The site on the RNA-binding protein KhpA from Chloroflexota posed a problem of mixed chemistry. A polar loop lay beside helical segments bearing arginines and a strand on which hydrophobic and acidic side chains sat together, so one antibody Fv had to accommodate both signs of charge, exposed backbone and nonpolar surface.

Target sequence: MEELIRYLAESLVEQPDRVRVYTKETRHETIIKLRVAQQDVGRVVGRNGRVANAMRALLEVAARNHRKPVLLEID

Starting Fv: VH: QVQLVQSGAEVKKPGASVKVSCKASGYTFTDYKANWVRQAPGQGLEWMGDIFLGFNVKQYDKKFQGRVTMTRDTSISTAYMELSRLRSDDTAVYYCARDDVDGETLTGMDVWGQGTTVTVSS VL: DIQMTQSPSFLSASVGDRVTITCRASQGIDNTLAWYQQKPEKAPKRLIYAADNLDSGVPSRFSGSGSGTEFTLTISSLQPEDFATYYCQQLQDPPYTFGQGTKLEIK

Predicted complex (target, then binder):
């Protein structure tokens, strides 16, 4: 799950060496946190969130057998 | 019944800050953006910025960059806008409004809060 | 930034008139335009999205048209409740700017 988000983000940004992906586990959710260079935030979000929504959709497919809901946050 | 309910009117002195809240009900909060739009007395509408409530990503009009902060608390379905270093020309009604992030085409703000009057005077 | 210019800024008309309000974008915005109605001391209400799609519950006397840089809002037969201020908004690129407004008054 982290590797998918890292791969996608590194492919979208101008500064791939600034991409960081973290996992936060809560009682009810698994949260994948993506951090990029500030000037790259627009590239991973896309117009009206289209890119971020696409990454979320791929993440949901990759996590279909995961016990908890998997969420994507962008920092 | 989809609705946005904003915090009450505020009177502030120049140099102070104001934080306006916008509580959402009747829909899935994190599927939307919250927009902040203001209207000075007798003037038109001015887009200030938005926040993607699920992703926690913010966009600000450059006019407000450095003075505005948009946040949210997903546990209580509430968005916030804070404006600092207030001036008399920040006197306006401040609206929150939702916008759907799940569509191919941006459609604009279909639900608006009632507005919050902020008065900045000596 | 994309500038939105409405014309006219002020319009006086009678009940039953056909009214046209125009909105021009400083650059192409495809169909990413919304129209709002605002009555005194009220929040705006969206009327039309994506240039020509009427919102649920909006009377059919309202219609929108245009694409690219030129857009119109038409009220085919003006009713007493239609006297308000009208705004267009572009939704192509942030900041998502509004037109300056068109105030529609009786007579």
């Amino acid at each position: 799950m982290e590797e998918l988000i890292r791969y996608l983000a590194e492919s979208l940004v101008e500064q791939p060496d600034r991409v960081r992906v973290y996992t936060k586990e809560t009682r009810h959710e698994t949260i994948i946190k993506l951090r990029v260079a500030q000037q790259d935030v627009g590239r991973v979000v896309g117009r009206n969130g289209r890119v971020a929504n696409a990454m979320r959709a791929l993440l949901e497919v990759a996590a279909r057998n995961h016990r908890k809901p998997v969420l994507l946050e962008i920092d | 019944q989809v609705q946005l309910v904003q915090s009450g009117a505020e009177v502030k002195k120049p140099g102070a800050s104001v934080k306006v809240s916008c509580k959402a009900s009747g829909y899935t909060f994190t599927d939307y953006k919250a927009n902040w739009v203001r209207q000075a007395p007798g003037q038109g509408l001015e887009w200030m910025g938005d926040i993607f409530l699920g992703f926690n990503v913010k966009q600000y009009d450059k006019k407000f960059q450095g003075r505005v902060t948009m946040t949210r608390d997903t546990s209580i379905s509430t968005a916030y806008m804070e404006l600092s270093r207030l001036r008399s020309d920040d006197t306006a009604v401040y609206y929150c409004a939702r916008d759907d992030v799940d569509g191919e085409t941006l459609t604009g703000m279909d639900v608006w809060g009632q507005g919050t009057t902020v008065t900045v005077s000596s | 930034d994309i500038q939105m210019t409405q014309s006219p800024s002020f319009l006086s008309a009678s009940v039953g008139d056909r009214v046209t309000i125009t909105c021009r974008a400083s650059q192409g915005i495809d169909n990413t335009l919304a129209w709002y109605q605002q009555k005194p001391e009220k929040a705006p209400k969206r009327l039309i999205y994506a240039a020509d799609n009427l919102d649920s519950g909006v009377p059919s006397r309202f219609s929108g048209s245009g694409s690219g840089t030129e857009f119109t809002l038409t009220i085919s037969s003006l009713q007493p409740e239609d006297f308000a201020t009208y705004y267009c908004q572009q939704l192509q690129d942030p900041p998502y700017t509004f037109g300056q407004g068109t105030k529609l008054e009786i007579k």

Binder residues carry the prefix HC (heavy chain) or LC (light chain), and residues without one belong to the target. Numbering is sequential along each chain rather than by an antibody scheme. All structures and effects on binding came from computational prediction, with no laboratory measurement. Each candidate was made from the best design so far and compared with it.

The first candidate combined HC G54→Y and HC F55→W in CDR-H2. The glycine had grazed R56, L72 and E73, while the phenylalanine had rested against A52, N53 and R56 and shared a backbone hydrogen bond with I74. The model indicated impaired binding and gave no reliable placement. The larger side chains may have crowded the loop, though their effects could not be separated.

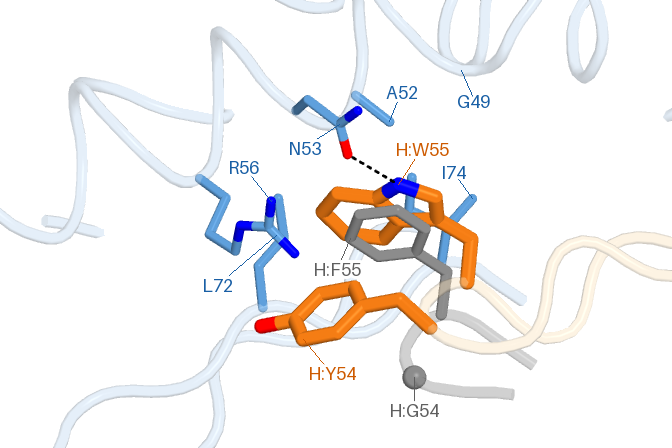
HC G54→Y and HC F55→W, with old side chains in gray, new ones in orange, and target residues including A52, N53, R56 and I74 in blue. Each close-up shows one of several predicted models, with close polar atoms joined by dashes; a bond that most other predictions lack is treated as absent in the text.

HC F52→A removed a CDR-H2 ring that had lain against N48 and G49, and HC T107→Q changed a CDR-H3 residue with no consistent target contact. Affinity was estimated to be lower than that of the start. The binding geometry was uncertain, but alanine may have left too much empty space.

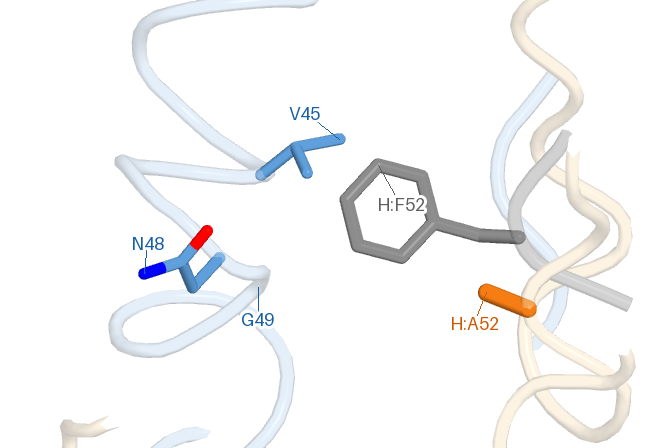
HC F52→A beside V45, N48 and G49.

HC F55→H, at the ring resting on A52, N53 and R56, was paired with HC L106→Y, at a CDR-H3 leucine touching N48. Predicted engagement waned, and no dependable complex emerged. A more polar ring at the first position or added bulk at the second could have been responsible.

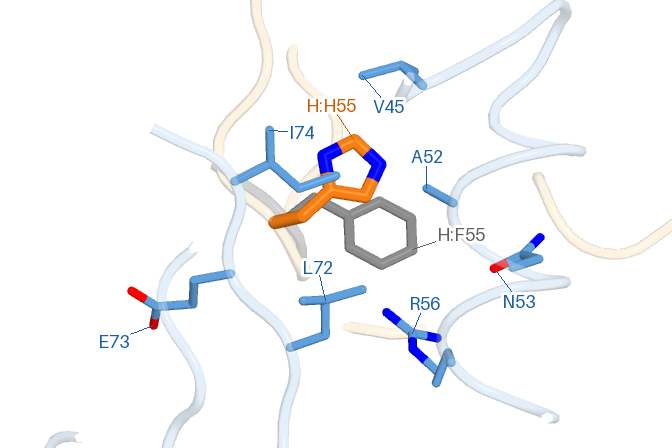
HC F55→H, overlaid on the earlier design's pose, near A52, N53, R56 and I74.

HC K33→Q altered a CDR-H1 lysine that had brushed N48, while HC V57→L lengthened a CDR-H2 side chain seated on V45 and I74. The calculation pointed to weaker binding, without a clear pose. Leucine may have been too long for that patch, although the lost lysine could also have mattered.

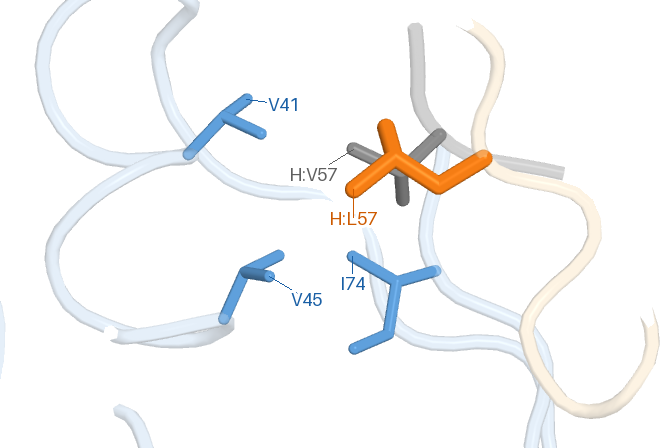
HC V57→L with V41, V45 and I74.

HC F52→L replaced the ring against N48 and G49, and HC G103→E replaced a CDR-H3 glycine that had skimmed N48. Estimated affinity was far higher than that of the start, and both substitutions were carried forward. The leucine only grazed V45, N48 and G49, and the glutamate scarcely met N48, but HC F55 gained packing against L72. A slimmer residue at HC 52 may have let CDR-H2 settle more closely, though neither substitution was tested alone.

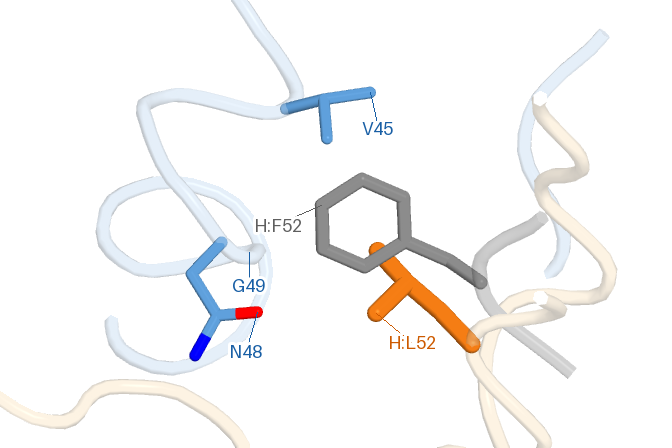
HC F52→L beside V45, N48 and G49.

HC V57→K put a charge in place of the valine on V45 and I74. Modelled engagement fell sharply, and the Fv could not be placed with confidence. This nonpolar patch probably offered neither room for a long side chain nor compensation for stripping water from its charge.

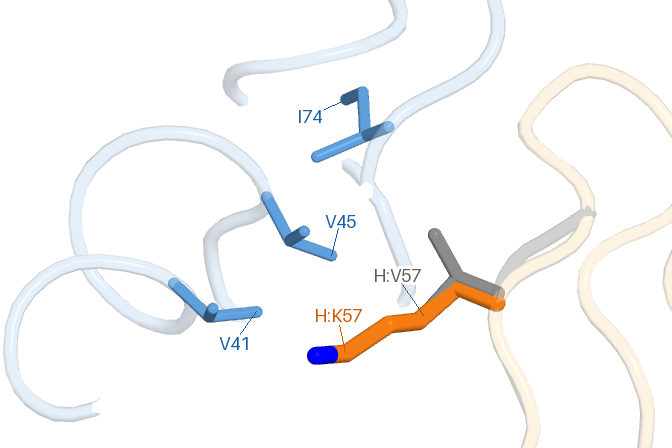
HC V57→K, overlaid on the earlier design's pose, with V41, V45 and I74.

HC L106→Y was then tried alone, at the leucine against N48. The model returned impaired binding. Yet the tyrosine lay against R47 and N48 and hydrogen-bonded to R47, so the contacts did not explain the loss. Accommodating the ring may have cost more than its interactions repaid.

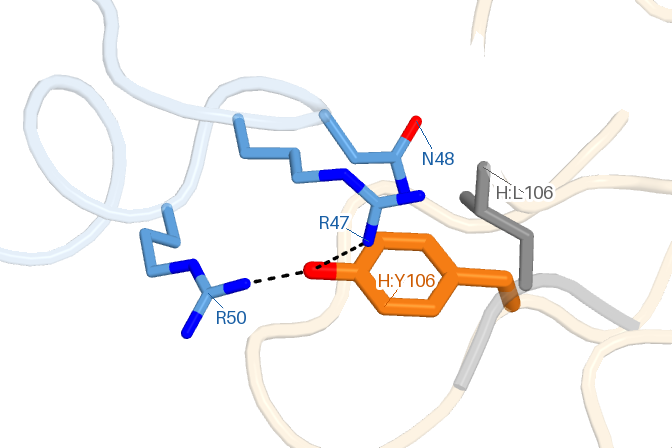
HC L106→Y near R47, N48 and R50.

HC T30→D changed a CDR-H1 residue linked to R56 by a backbone hydrogen bond, and LC D52→S changed a CDR-L2 residue without lasting target contact. Affinity was estimated to be far below that of the best design so far. No trustworthy pose was obtained, and this pair alone could not show which substitution was at fault.

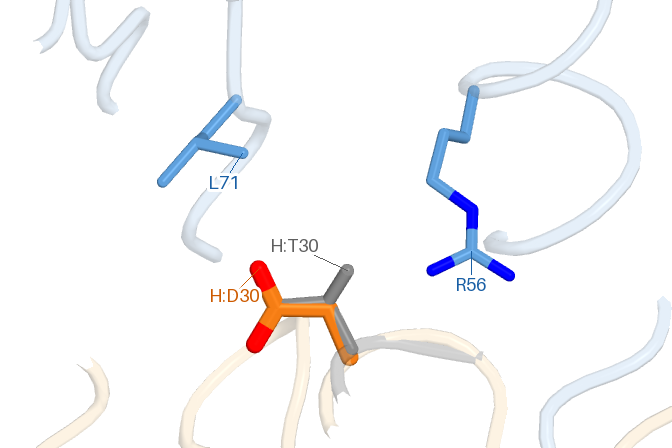
HC T30→D with R56 and L71.

Another candidate isolated HC T30→D, at the same link to R56. Predicted engagement again waned steeply, so this substitution sufficed for a large loss. The backbone bond survived, but framework residue HC T74 lost its hydrogen bond to E29. Threonine may have helped seat this edge of the Fv in a way that a charged side chain could not.

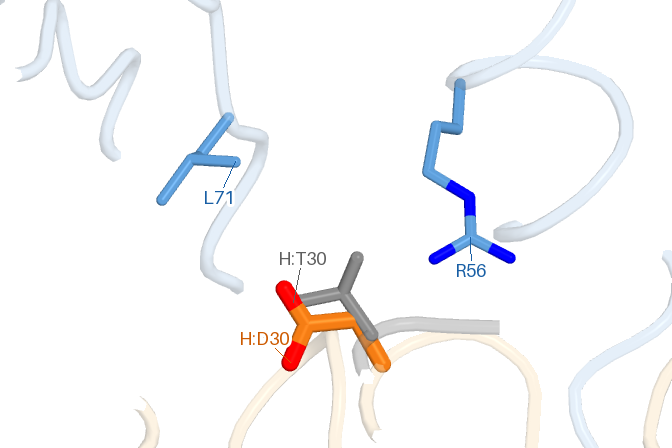
The single substitution HC T30→D beside R56 and L71.

HC D31→L removed a CDR-H1 salt bridge to R56, and HC D100→E lengthened a CDR-H3 residue that had a backbone hydrogen bond with N48. Computed binding was impaired. The leucine leaned on R56, the glutamate found no steady partner, and the pose shifted. The backbone bond with I74 passed from HC F55 to HC G54, HC F55 traded L72 for V45, HC T30 met E73, and HC K33 lost a hydrogen bond to N48. The new packing apparently did not make up for the polar interactions surrendered.

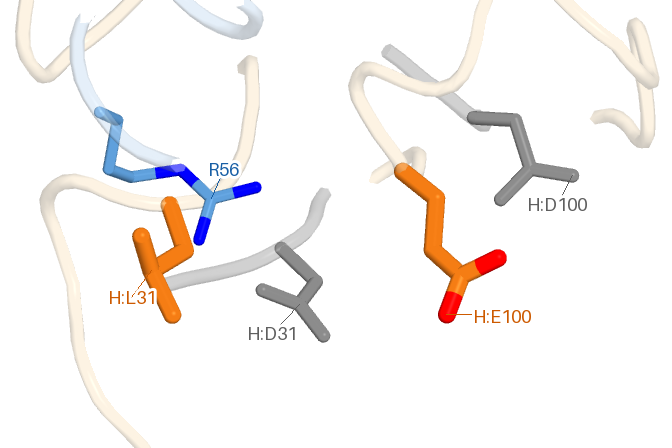
HC D31→L and HC D100→E, shown with R56.

HC G54→P replaced the glycine that had grazed R56, L72 and E73, while HC L106→I reshaped the side chain against N48. Affinity was estimated to be higher, and this candidate became the best design so far. The proline nestled against R56, and the isoleucine kept the contact with N48. Proline also restricts the backbone and may have steadied the loop, but either substitution could have supplied the gain.

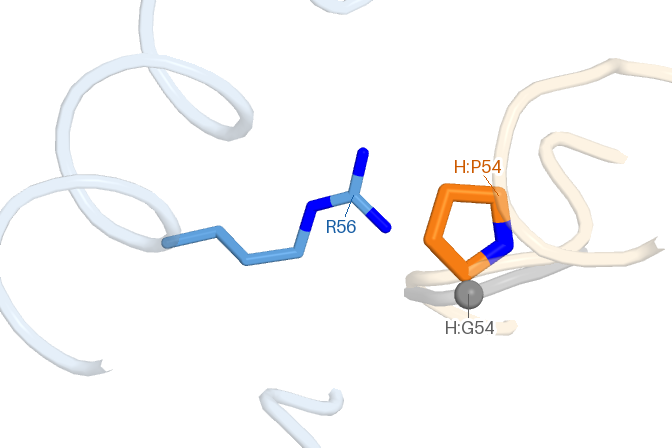
HC G54→P beside R56.

HC F55→M and HC V57→E came together. The phenylalanine had by then covered A52, N53, R56, L72 and I74, keeping its backbone bond to I74, and the valine had sat on V45 and I74. Predicted engagement dropped heavily, with no well-defined complex. Losing a flat ring and bringing a carboxylate to nonpolar surface were both plausible causes.

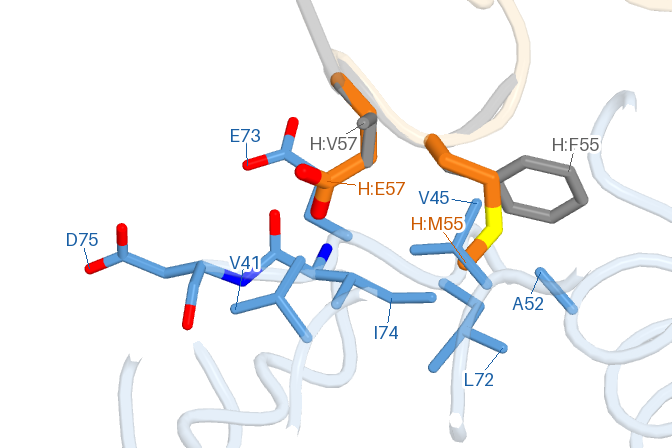
HC F55→M and HC V57→E, overlaid on the earlier design's pose, near V45, A52, L72 and I74.

HC T30→D was next paired with LC Q92→Y in CDR-L3, at residues with backbone hydrogen bonds to R56 and R47, respectively. The model reported greatly impaired binding. Both bonds persisted, but HC P54 came away from R56 and HC T74 again lost its bond to E29. The aspartate could have accounted for this, leaving the tyrosine's effect unknown.

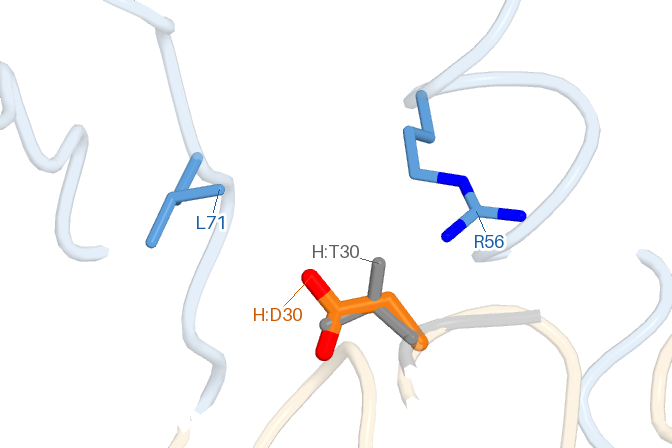
HC T30→D near R56 and L71.

HC L52→H exchanged the leucine lying lightly over V45, N48 and G49. Estimated affinity was far lower than that of the best design so far, and the pose was unresolved. A rigid, polar ring probably fitted this space poorly, a reminder that even a lightly contacting position can be selective.

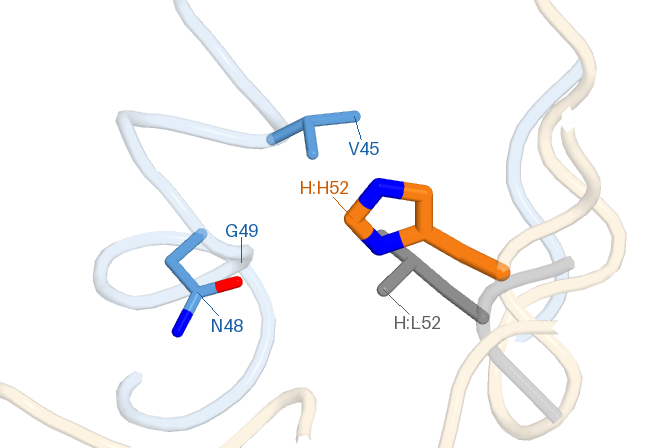
HC L52→H beside V45, N48 and G49.

HC L52→F and HC P54→G restored starting residues where leucine had skimmed V45, N48 and G49 and proline had rested on R56. Modelled engagement weakened greatly. The phenylalanine pressed on N48 and G49 and the glycine made only glancing contact, while backbone hydrogen bonds from HC D102 to N48 and from LC L91 to R47 disappeared. The ring may have held the target loop away from those partners, though the proline's removal could have contributed.

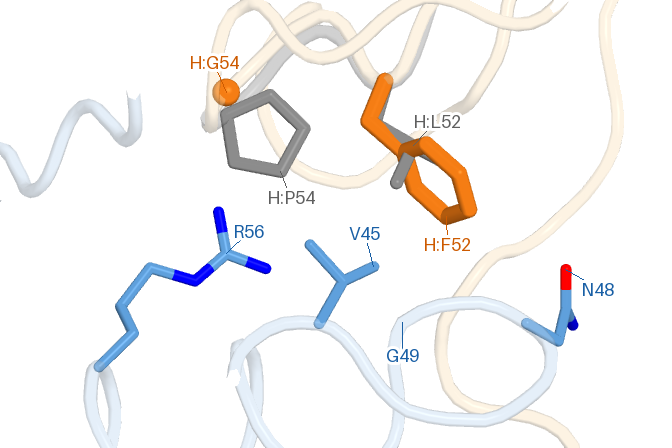
HC L52→F and HC P54→G with V45, N48, G49 and R56.

HC T30→A trimmed the threonine linked to R56, and HC N56→F replaced a CDR-H2 asparagine lying against E73. The prediction was for much poorer binding, with no convincing placement. Alanine may have lacked the threonine's seating effect, or a bulky hydrophobic ring may have suited the acidic E73 badly.

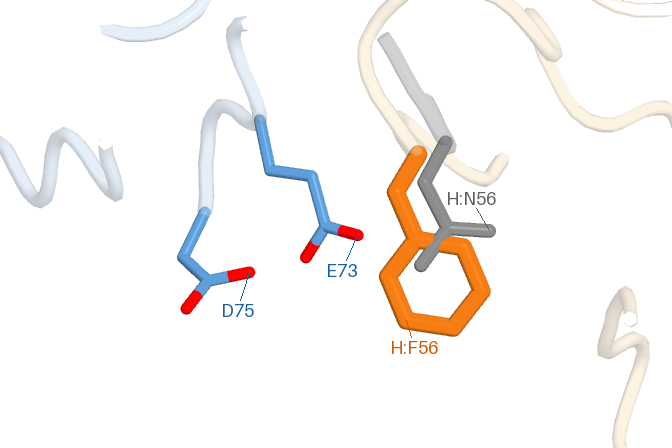
HC N56→F near E73 and D75.

HC N56→Y, at the same contact with E73, was combined with LC Q92→D, at the backbone link to R47. Affinity was estimated to be far lower, and the arrangement remained uncertain. An aromatic ring at HC 56 had again accompanied a large loss, which suggested crowding, although it was never tried alone.

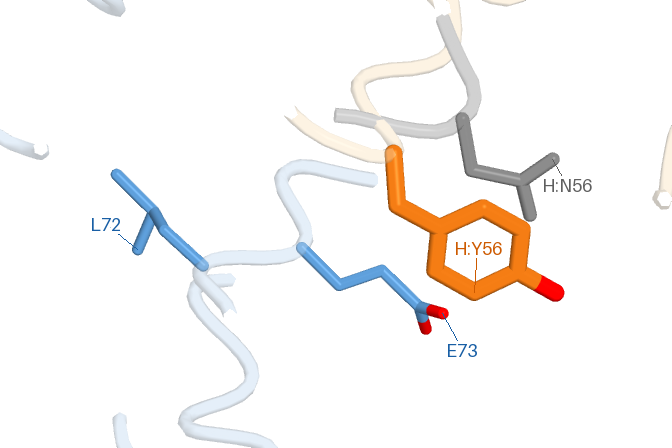
HC N56→Y near L72 and E73.

HC D102→G removed a CDR-H3 side chain. The aspartate had touched R50 and N53, hydrogen-bonded to N53, and paired its backbone with that of N48. Predicted engagement intensified, and the substitution was kept. Glycine gave up the R50 and N53 contacts but preserved the backbone pairing, and HC E103 gained a backbone hydrogen bond to N48. Greater backbone freedom, or less repulsion within an acidic loop, may have helped CDR-H3 close around N48.

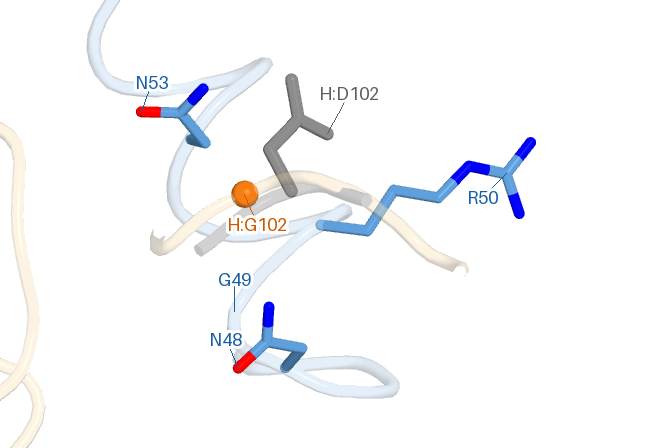
HC D102→G with N48, G49, R50 and N53.

That candidate was the best of the series, with a confidently modelled interface and predicted binding far better than that of the start. It carried HC F52→L, HC G54→P, HC D102→G, HC G103→E and HC L106→I.

Final Fv: VH: QVQLVQSGAEVKKPGASVKVSCKASGYTFTDYKANWVRQAPGQGLEWMGDILLPFNVKQYDKKFQGRVTMTRDTSISTAYMELSRLRSDDTAVYYCARDDVGEETITGMDVWGQGTTVTVSS VL: DIQMTQSPSFLSASVGDRVTITCRASQGIDNTLAWYQQKPEKAPKRLIYAADNLDSGVPSRFSGSGSGTEFTLTISSLQPEDFATYYCQQLQDPPYTFGQGTKLEIK

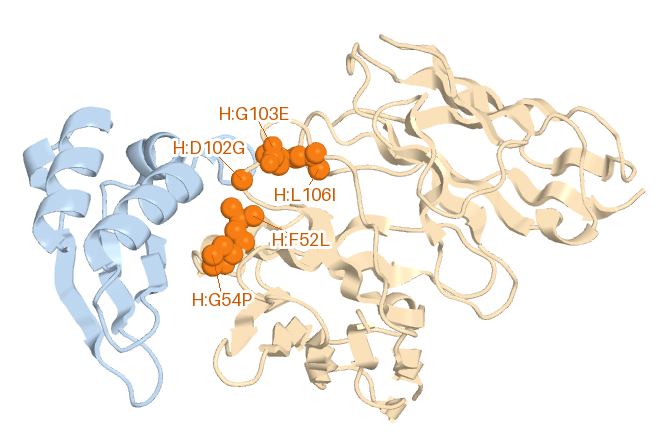
The whole final complex, with the target in pale blue, the binder in pale orange, and side chains that differ from the start as orange spheres.

Overall, the predictions favored a compact hydrophobic center in CDR-H2. HC F55 spanned A52, N53, R56 and L72 while bonding to the backbone of I74, and the small, nonpolar HC V57 covered V45. The preferred combination also had leucine at HC 52, proline at HC 54 against R56, and asparagine at HC 56 beside E73.

Around that center, they favored hydrogen bonds to the target loop, mostly involving backbone. HC K33, HC D100, HC G102 and HC E103 bonded to N48, with an aliphatic side chain at HC 106 alongside, while HC E104, LC L91 and LC Q92 held R47. Complementary charges paired HC D31 with R56, HC E104 with R50 and HC R72 with E73, and the neutral HC T30 and HC T74 bonded to R56 and E29, respectively.

The clearest things to avoid, each predicted to weaken binding on its own, were aspartate at HC 30, histidine at HC 52, lysine at HC 57 and tyrosine at HC 106. Paired substitutions argued less firmly against replacing HC F55, placing aromatic rings at HC 52, HC 54 or HC 56, or disturbing HC D31 and HC D100. Around the ring of HC F55, the predictions favored modest side chains that left the backbones free to meet.